Target, a RES domain-containing protein from Phyllobacteriaceae: MRLWRISSYADLSGAGGMVSAGRWHVMGTPIVYCADHPATALLEILVHVDAEDLPQTYQLLEIEVPDGVTVASLELSDDWKHDTATTQRLGTDFIATAKHAVMEVPCVIVPFTRNYLFNPDLLARDGIHIVEVTTHPIDTRLLG

Starting minibinder, 63 residues: MNFPRLRVYVDGEEVEVEMLEPIKQGPLWSIFRARVRDKDGNERLARVFVTPQGIFVRILPRR

Folding the sequences together gives this model.
């Protein structure tokens, strides 16, 4: 399975989770978020970062999850988008339990898409790795 | 707080990033003041955006 992440840091250490919270984790949780498509990864950035603060290019990480890796999933209530305390607990528990390296979660901003959470401590065990790093311009029409 | 120094690519140039202090934090993101050093030893100020979806480095203009 191929997954996608946009970051100036070409690693999967989860260092960002140590210093910032997210929808699926509390601050202090080493965790990596990936998208199922490069377009979704790009849109996720554009909703969080003002255009004047973006660099002129973005670095795209192509990530391999080998076919034999089990992907965990969640059963979520209909209003999960509005219950960040619950989604943060579920993702933080995924890391603390340390059973699966990968968990599939729904994407808030793009219907019918999926995001994937990585536990950095288990990636080497399951052969999950970056296969390519490429750099692309941000199309100025996306900046409004 | 122990923040690693990492080598990253910003606009096609490899730089070493030293995180300094938080400037602003939201519920799902953070912005840090940082110092970057290029291969020639030139230092620039930068902002680092930490989001669940990625980490972004913006080198500030010289003034």
């Amino acid at each position: 399975m191929r997954l996608w992440r946009i970051s100036s840091y070409a690693d999967l250490s989860g260092a960002g989770g140590m210093v910032s919270a997210g929808r699926w984790h509390v601050m202090g949780t080493p965790i990596v978020y990936c998208a199922d498509h490069p377009a979704t990864a790009l849109l996720e950035i554009l909703v969080h970062v003002d255009a004047e603060d973006l660099p002129q290019t973005y670095q795209l990480l192509e990530i391999e999850v080998p076919d034999g890796v089990t992907v965990a999933s969640l059963e979520l209530s209909d209003d999960w988008k509005h219950d960040t305390a619950t989604t943060q607990r579920l993702g933080t528990d995924f890391i603390a339990t340390a059973k699966h390296a990968v968990m599939e979660v729904p994407c808030v901003i793009v219907p019918f898409t999926r995001n994937y959470l990585f536990n950095p401590d288990l990636l080497a065990r399951d052969g999950i790795h970056i296969v390519e790093v490429t750099t692309h311009p941000i199309d100025t029409r996306l900046l409004g | 707080m122990n923040f690693p120094r990492l080598r990253v690519y910003v606009d096609g140039e490899e730089v070493e990033v030293e995180m300094l202090e938080p400037i602003k934090q939201g519920p799902l993101w953070s912005i840090f003041r940082a110092r970057v050093r290029d291969k020639d030893g030139n230092e620039r100020l930068a902002r680092v955006f930490v989001t669940p979806q990625g980490i972004f480095v913006r080198i500030l203009p010289r003034r």

The target site combined strand residues, including R5, I6, Y33, T57 and Q59, with helical residues such as V19, I45, E52 and D53 and loop residues such as S8, Y9, L54 and P55. All structures and binding effects described here were computed, and none was measured. The starting binder could not be placed reliably on the target.

## Mutant 1: F56G

Binder F56, in strand 6, had no assignable contacts. Taken alone, F56G was predicted to give tighter binding than the start, and this mutant became the incumbent. A credible complex emerged, with G56 grazing target S8. Removing the ring probably let the strand approach the target.

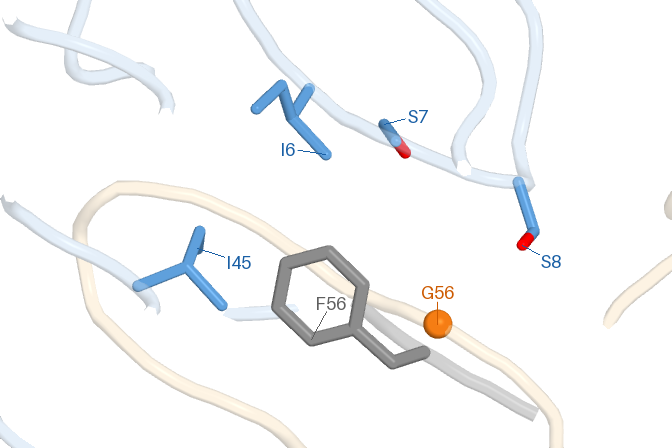
F56G near target I6, S7, S8 and I45, with the old side chain gray, the new one orange and target residues blue. Each close-up shows one of several predicted models, with close polar atoms joined by dashes; the discussion ignores those that don't recur across predictions.

## Mutant 2: L28A, F49Q, V57Q

Binder loop residue L28 lay against target G22, R23 and H48. F49, in strand 5, met target I45, V49, L54 and P55, while V57, in strand 6, brushed target S8 and P55. Introducing these substitutions decreased predicted affinity, and the incumbent stood. No reliable complex remained. Polar glutamine plausibly suited F49's hydrophobic patch poorly, although the effects could not be separated.

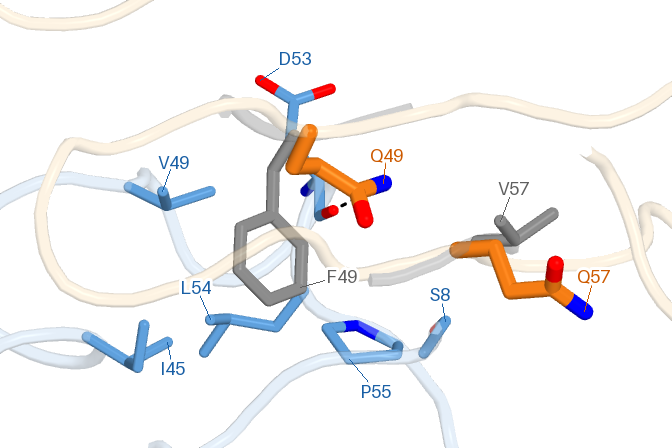
F49Q and V57Q near target S8, I45, V49, L54 and P55.

## Mutant 3: V50A

Binder V50, in strand 5, rested on target G16, V19 and S20. With alanine there, modelled affinity diminished versus the incumbent. The binder's placement became uncertain, suggesting that a methyl group was too small to fill this surface.

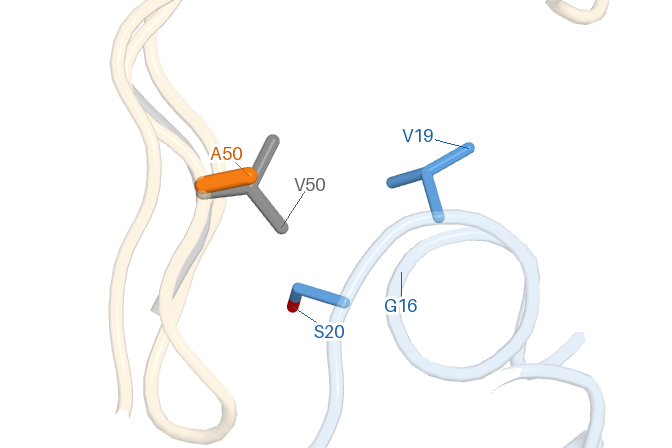
V50A beside target G16, V19 and S20.

## Mutant 4: F3V

Binder F3, in the N-terminal loop, lightly touched target V19. F3V probably made little difference to predicted binding and was not kept. Valine found no lasting contact, while binder F32 lost target V19 and binder V50 lost target G16. These contacts appeared dispensable.

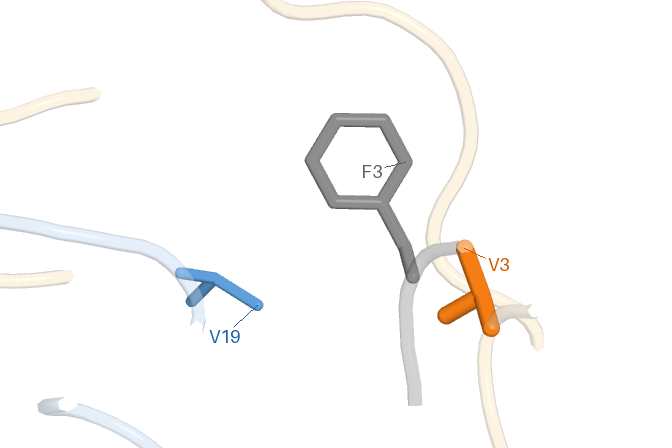
F3V near target V19.

## Mutant 5: M1F, V8A, F32G

The binder's terminal M1 grazed target M18 and V19, V8 in strand 1 grazed target S8, and F32 in strand 4 leaned on target V19. The resulting binder was modelled as about as tight as the incumbent, which stayed. F1 and G32 made no persistent contact, but A8 settled against target S8 and Y9, and binder D11 gained a hydrogen bond to target T57. Gains and losses may have cancelled.

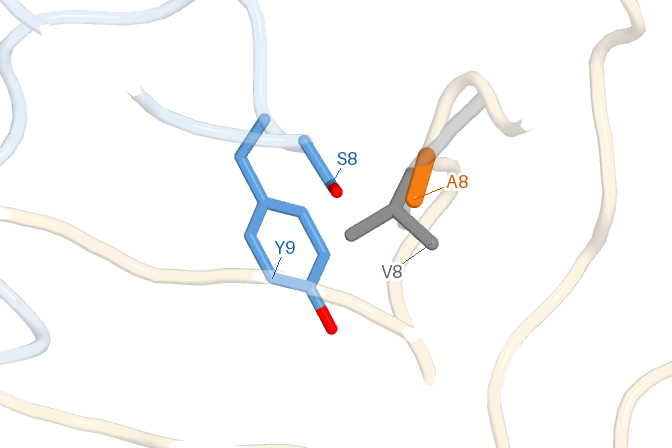
V8A beside target S8 and Y9.

## Mutant 6: V50I, P52N, R58Q

Binder V50 covered target G16, V19 and S20. Loop residue P52 hydrogen-bonded through its backbone to target R5 and touched target G22 and Y33. R58, in strand 6, lay along target E52 to P55, bonding to the backbones of E52 and L54. This variant was expected to bind about as tightly as the incumbent and was set aside.

I50 retained only target S20, and Q58 kept the backbone bonds but lost packing against target E52. N52 added a bond to the target's R23 backbone, and binder Q53 gained bonds to target N115 and the C34 backbone. The new polar contacts perhaps only offset the lost packing.

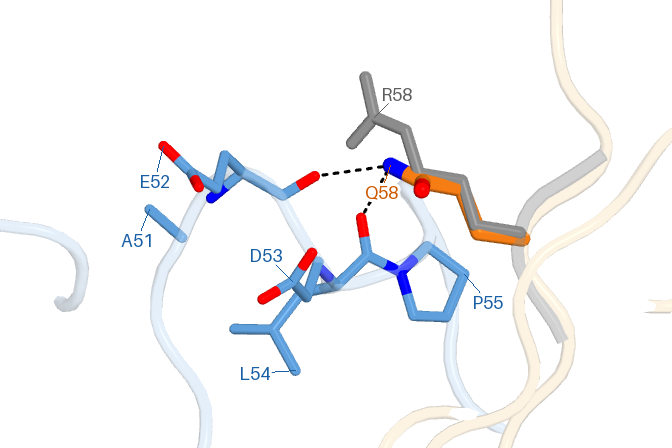
R58Q alongside target E52, D53, L54 and P55.

## Mutant 7: P4R, G54Q

Binder loop residue P4 had no stable target contact, and G54, in strand 6, skimmed target R5, I6 and I45. Introducing the pair lowered predicted affinity, leaving the incumbent in place. No dependable binding mode was found. Glutamine may have crowded a close approach that glycine allowed, though P4R could also have contributed.

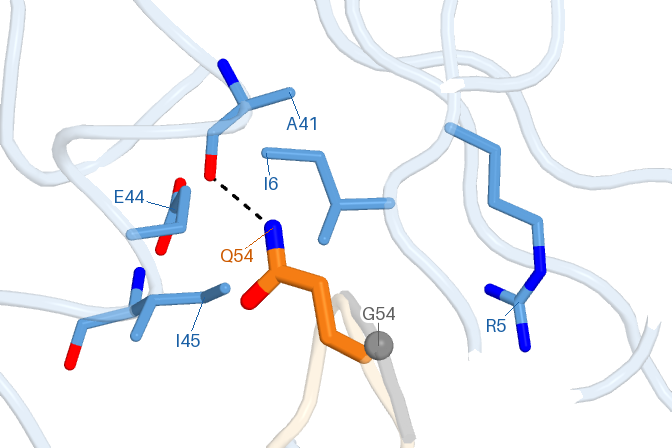
G54Q near target R5, I6, E44 and I45.

## Mutant 8: F49L, V57N

Binder F49 occupied the patch of target I45, V49, L54 and P55, with V57 just reaching target S8 and P55. Computed affinity diminished relative to the incumbent, and the complex lost definition. Leucine may have covered the patch inadequately, or asparagine, a poorer strand former than valine, may have unsettled strand 6.

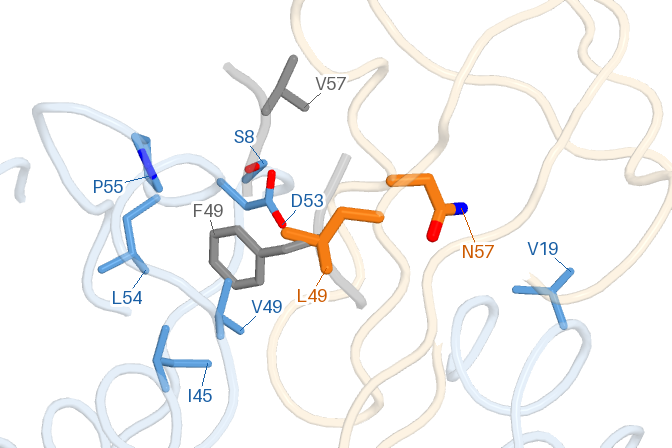
F49L and V57N near target S8, I45, V49, L54 and P55.

## Mutant 9: G56N

Binder G56 made glancing contact with target S8. G56N probably impaired binding in the prediction and was discarded. As with phenylalanine here, the binder could not be positioned with confidence, suggesting little room for a side chain, whether polar or aromatic.

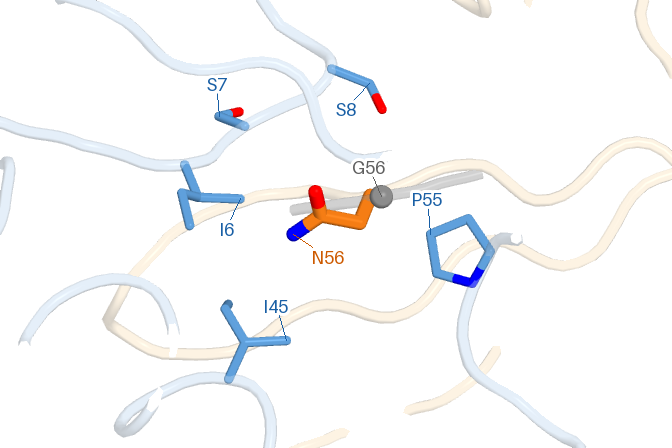
G56N near target I6, S7, S8 and I45.

## Mutant 10: Q53N, R58K

Binder loop residue Q53 pressed against target Y33 and E44, while R58 ran along target E52 to P55, bonding to the E52 and L54 backbones. The resulting mutant was a tighter predicted binder and became the incumbent. N53 kept the same partners, whereas K58 retained only the bond to target E52 and packing against L54 and P55. The contacts did not explain the gain.

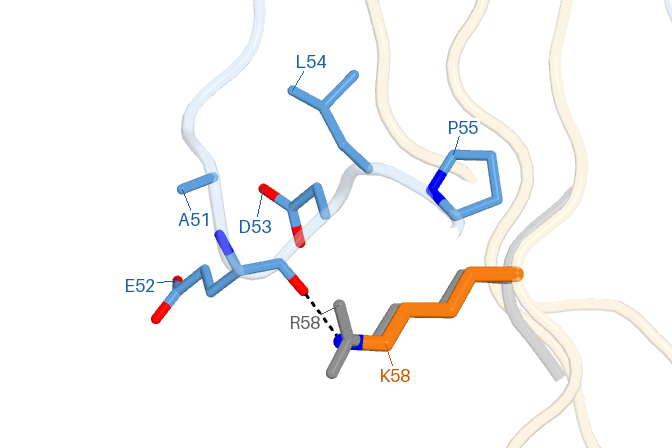
R58K alongside target E52, D53, L54 and P55.

## Mutant 11: L6I

Binder L6, in strand 1, sat against target Y9. Taken alone, L6I was expected to bind about as tightly as the incumbent, and it was not adopted. Isoleucine met the same ring, which apparently accepted either branching pattern.

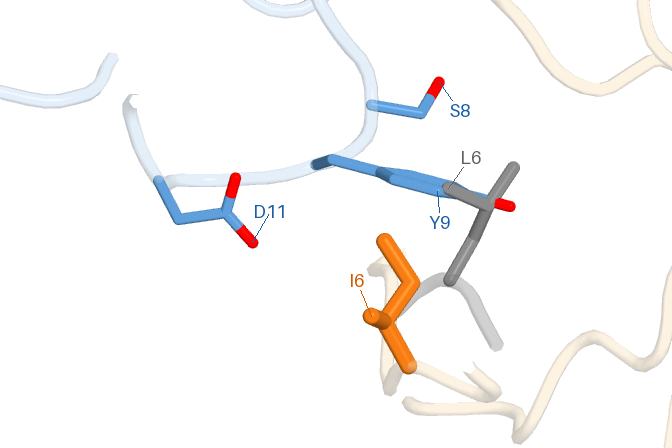
L6I near target S8, Y9 and D11.

## Mutant 12: F49I

Binder F49 still spanned target I45, V49, L54 and P55. Introducing isoleucine decreased predicted affinity, so phenylalanine stayed. No trustworthy complex formed. This lone substitution implied that hydrophobicity was insufficient and that the broad ring mattered, consistent with the glutamine and leucine mutants.

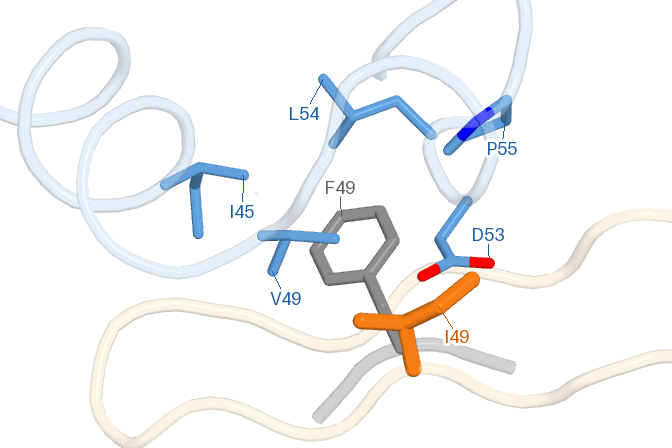
F49I against target I45, V49, L54 and P55.

## Mutant 13: Y9N

Binder Y9, in strand 1, only just reached target Q59. With Y9N, modelled affinity improved over the incumbent, which this mutant replaced. Asparagine touched target Q59 just as lightly. A compact amide may have fitted this polar edge better, but no new contact accounted for the result.

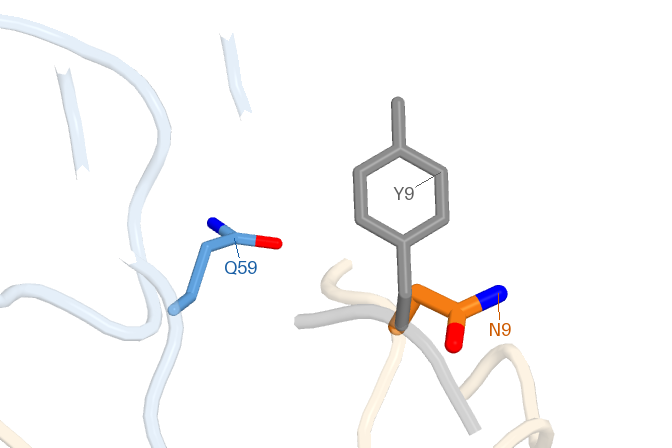
Y9N beside target Q59.

## Mutant 14: L6R, L28K, P52A

Binder L6 rested on target Y9, and L28 on target G22 and H48. P52 touched target G22 and Y33, with a backbone bond to target R5. Together the substitutions probably improved predicted binding, and all were carried forward.

R6 kept target Y9 and added a salt bridge to target D11, a plausible but unisolated source of the gain. K28 preserved its packing while bringing positive charge near target R23. A52 lost target G22 but held the other contacts.

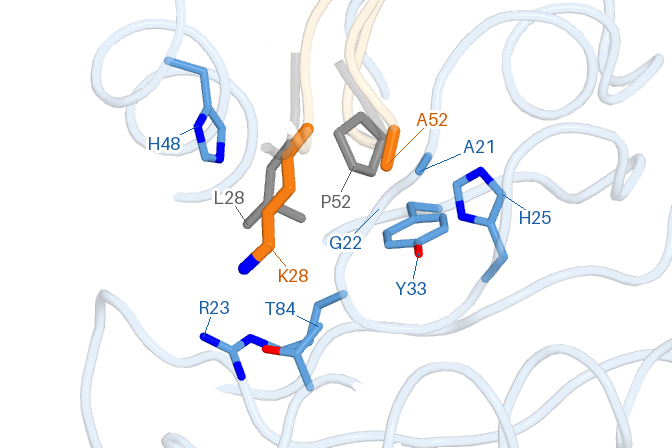
P52A and L28K near target G22, R23, Y33 and H48.

## Mutant 15: R7V, V8A

In binder strand 1, R7 had no lasting target contact, and V8 now lay against target S8 and Y9. The resulting binder was computed to be tighter and became the incumbent.

V7 brushed target Y9, and A8 kept valine's partners. Binder N9 gained a backbone-to-backbone bond with target S8, plus a hydrogen bond and packing with target Q59. Binder M1 lost target V19, and F3 lost target Y9 and A15. Strand 1 seemingly paired more closely with the target, though neither substitution could be credited alone.

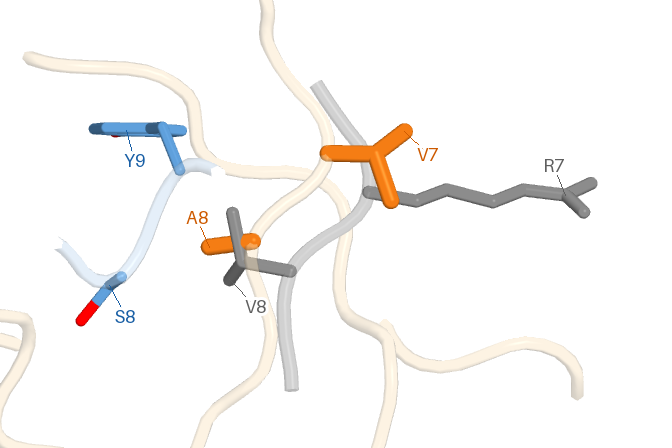
V8A and R7V beside target S8 and Y9.

## Mutant 16: I31Y

Binder I31, in strand 4, abutted target D53. Taken alone, I31Y was predicted to bind about as tightly as the incumbent, which was retained. Tyrosine added a hydrogen bond to target D53, binder R6 bonded to target S13, and binder F3 regained target Y9 and A15. However, binder K24 and R47 lost their salt bridges to target E52, and F49 lost target P55, probably balancing the gains.

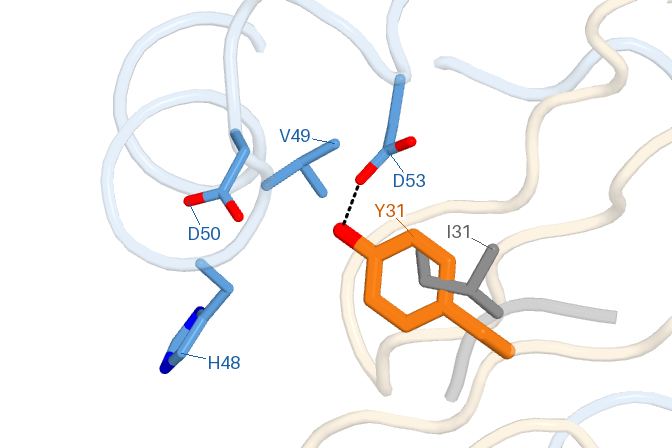
I31Y near target H48, V49, D50 and D53.

## Mutant 17: D11K, G12L

Binder loop residue D11 hydrogen-bonded to target T57 through backbone and side chain, while G12 had no stable contact. Introducing the pair greatly decreased predicted affinity, and it was dropped. Neither new residue engaged the target steadily. Binder R6 lost target Y9 and D11, and A8 lost target S8. Reversing the charge or removing the flexible glycine may have displaced the loop and adjoining strand.

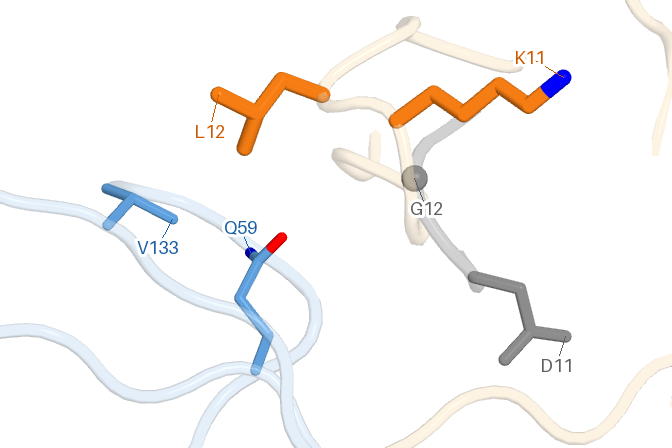
D11K and G12L near target Q59 and V133, with the old binder laid onto the new pose.

## Mutant 18: D11Q, K24I

Binder D11 bonded to target T57, and K24, in strand 3, formed salt bridges with target E52 and D53. Modelled affinity fell sharply versus the incumbent, and no convincing complex remained. Isoleucine could not pair with the acids, and glutamine may have disturbed the T57 bonds; either could have been responsible.

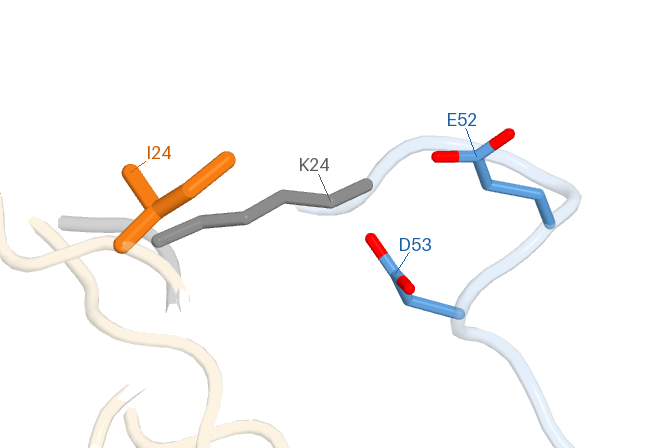
K24I near target E52 and D53, with the variant laid onto the earlier design's pose.

## The final design and the target's preferences

Mutant 15 was the best overall, with a confidently modelled interface and far better predicted binding than the start. It carried L6R, R7V, V8A, Y9N, L28K, P52A, Q53N, F56G and R58K.

Final sequence: MNFPRRVANVDGEEVEVEMLEPIKQGPKWSIFRARVRDKDGNERLARVFVTANGIGVKILPRR

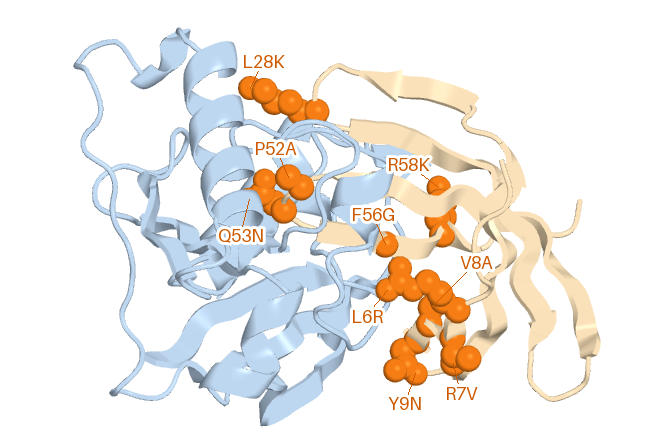
The final complex, with the target pale blue, the binder pale orange and side chains differing from the start as orange spheres.

The predictions favored phenylalanine at binder position 49, over target I45, V49, L54 and P55, and a branched hydrophobic residue at 50, against target V19 and S20. They favored glycine at 56, probably allowing binder I55 and V57 to form backbone bonds along the target's I6 to S8 stretch. In strand 1, asparagine at 9 suited target S8 and Q59.

Around this core, the favored design placed binder R6 by target D11, binder D11 by target T57, and binder K24, R47 and K58 by the acidic target E52 and D53, although these pairings were never tested singly. The predictions argued against aliphatic residues at binder position 49, alanine at 50 and side chains at 56. Less directly, they cautioned against enlarging binder G54 or replacing binder D11, G12, K24 or V57.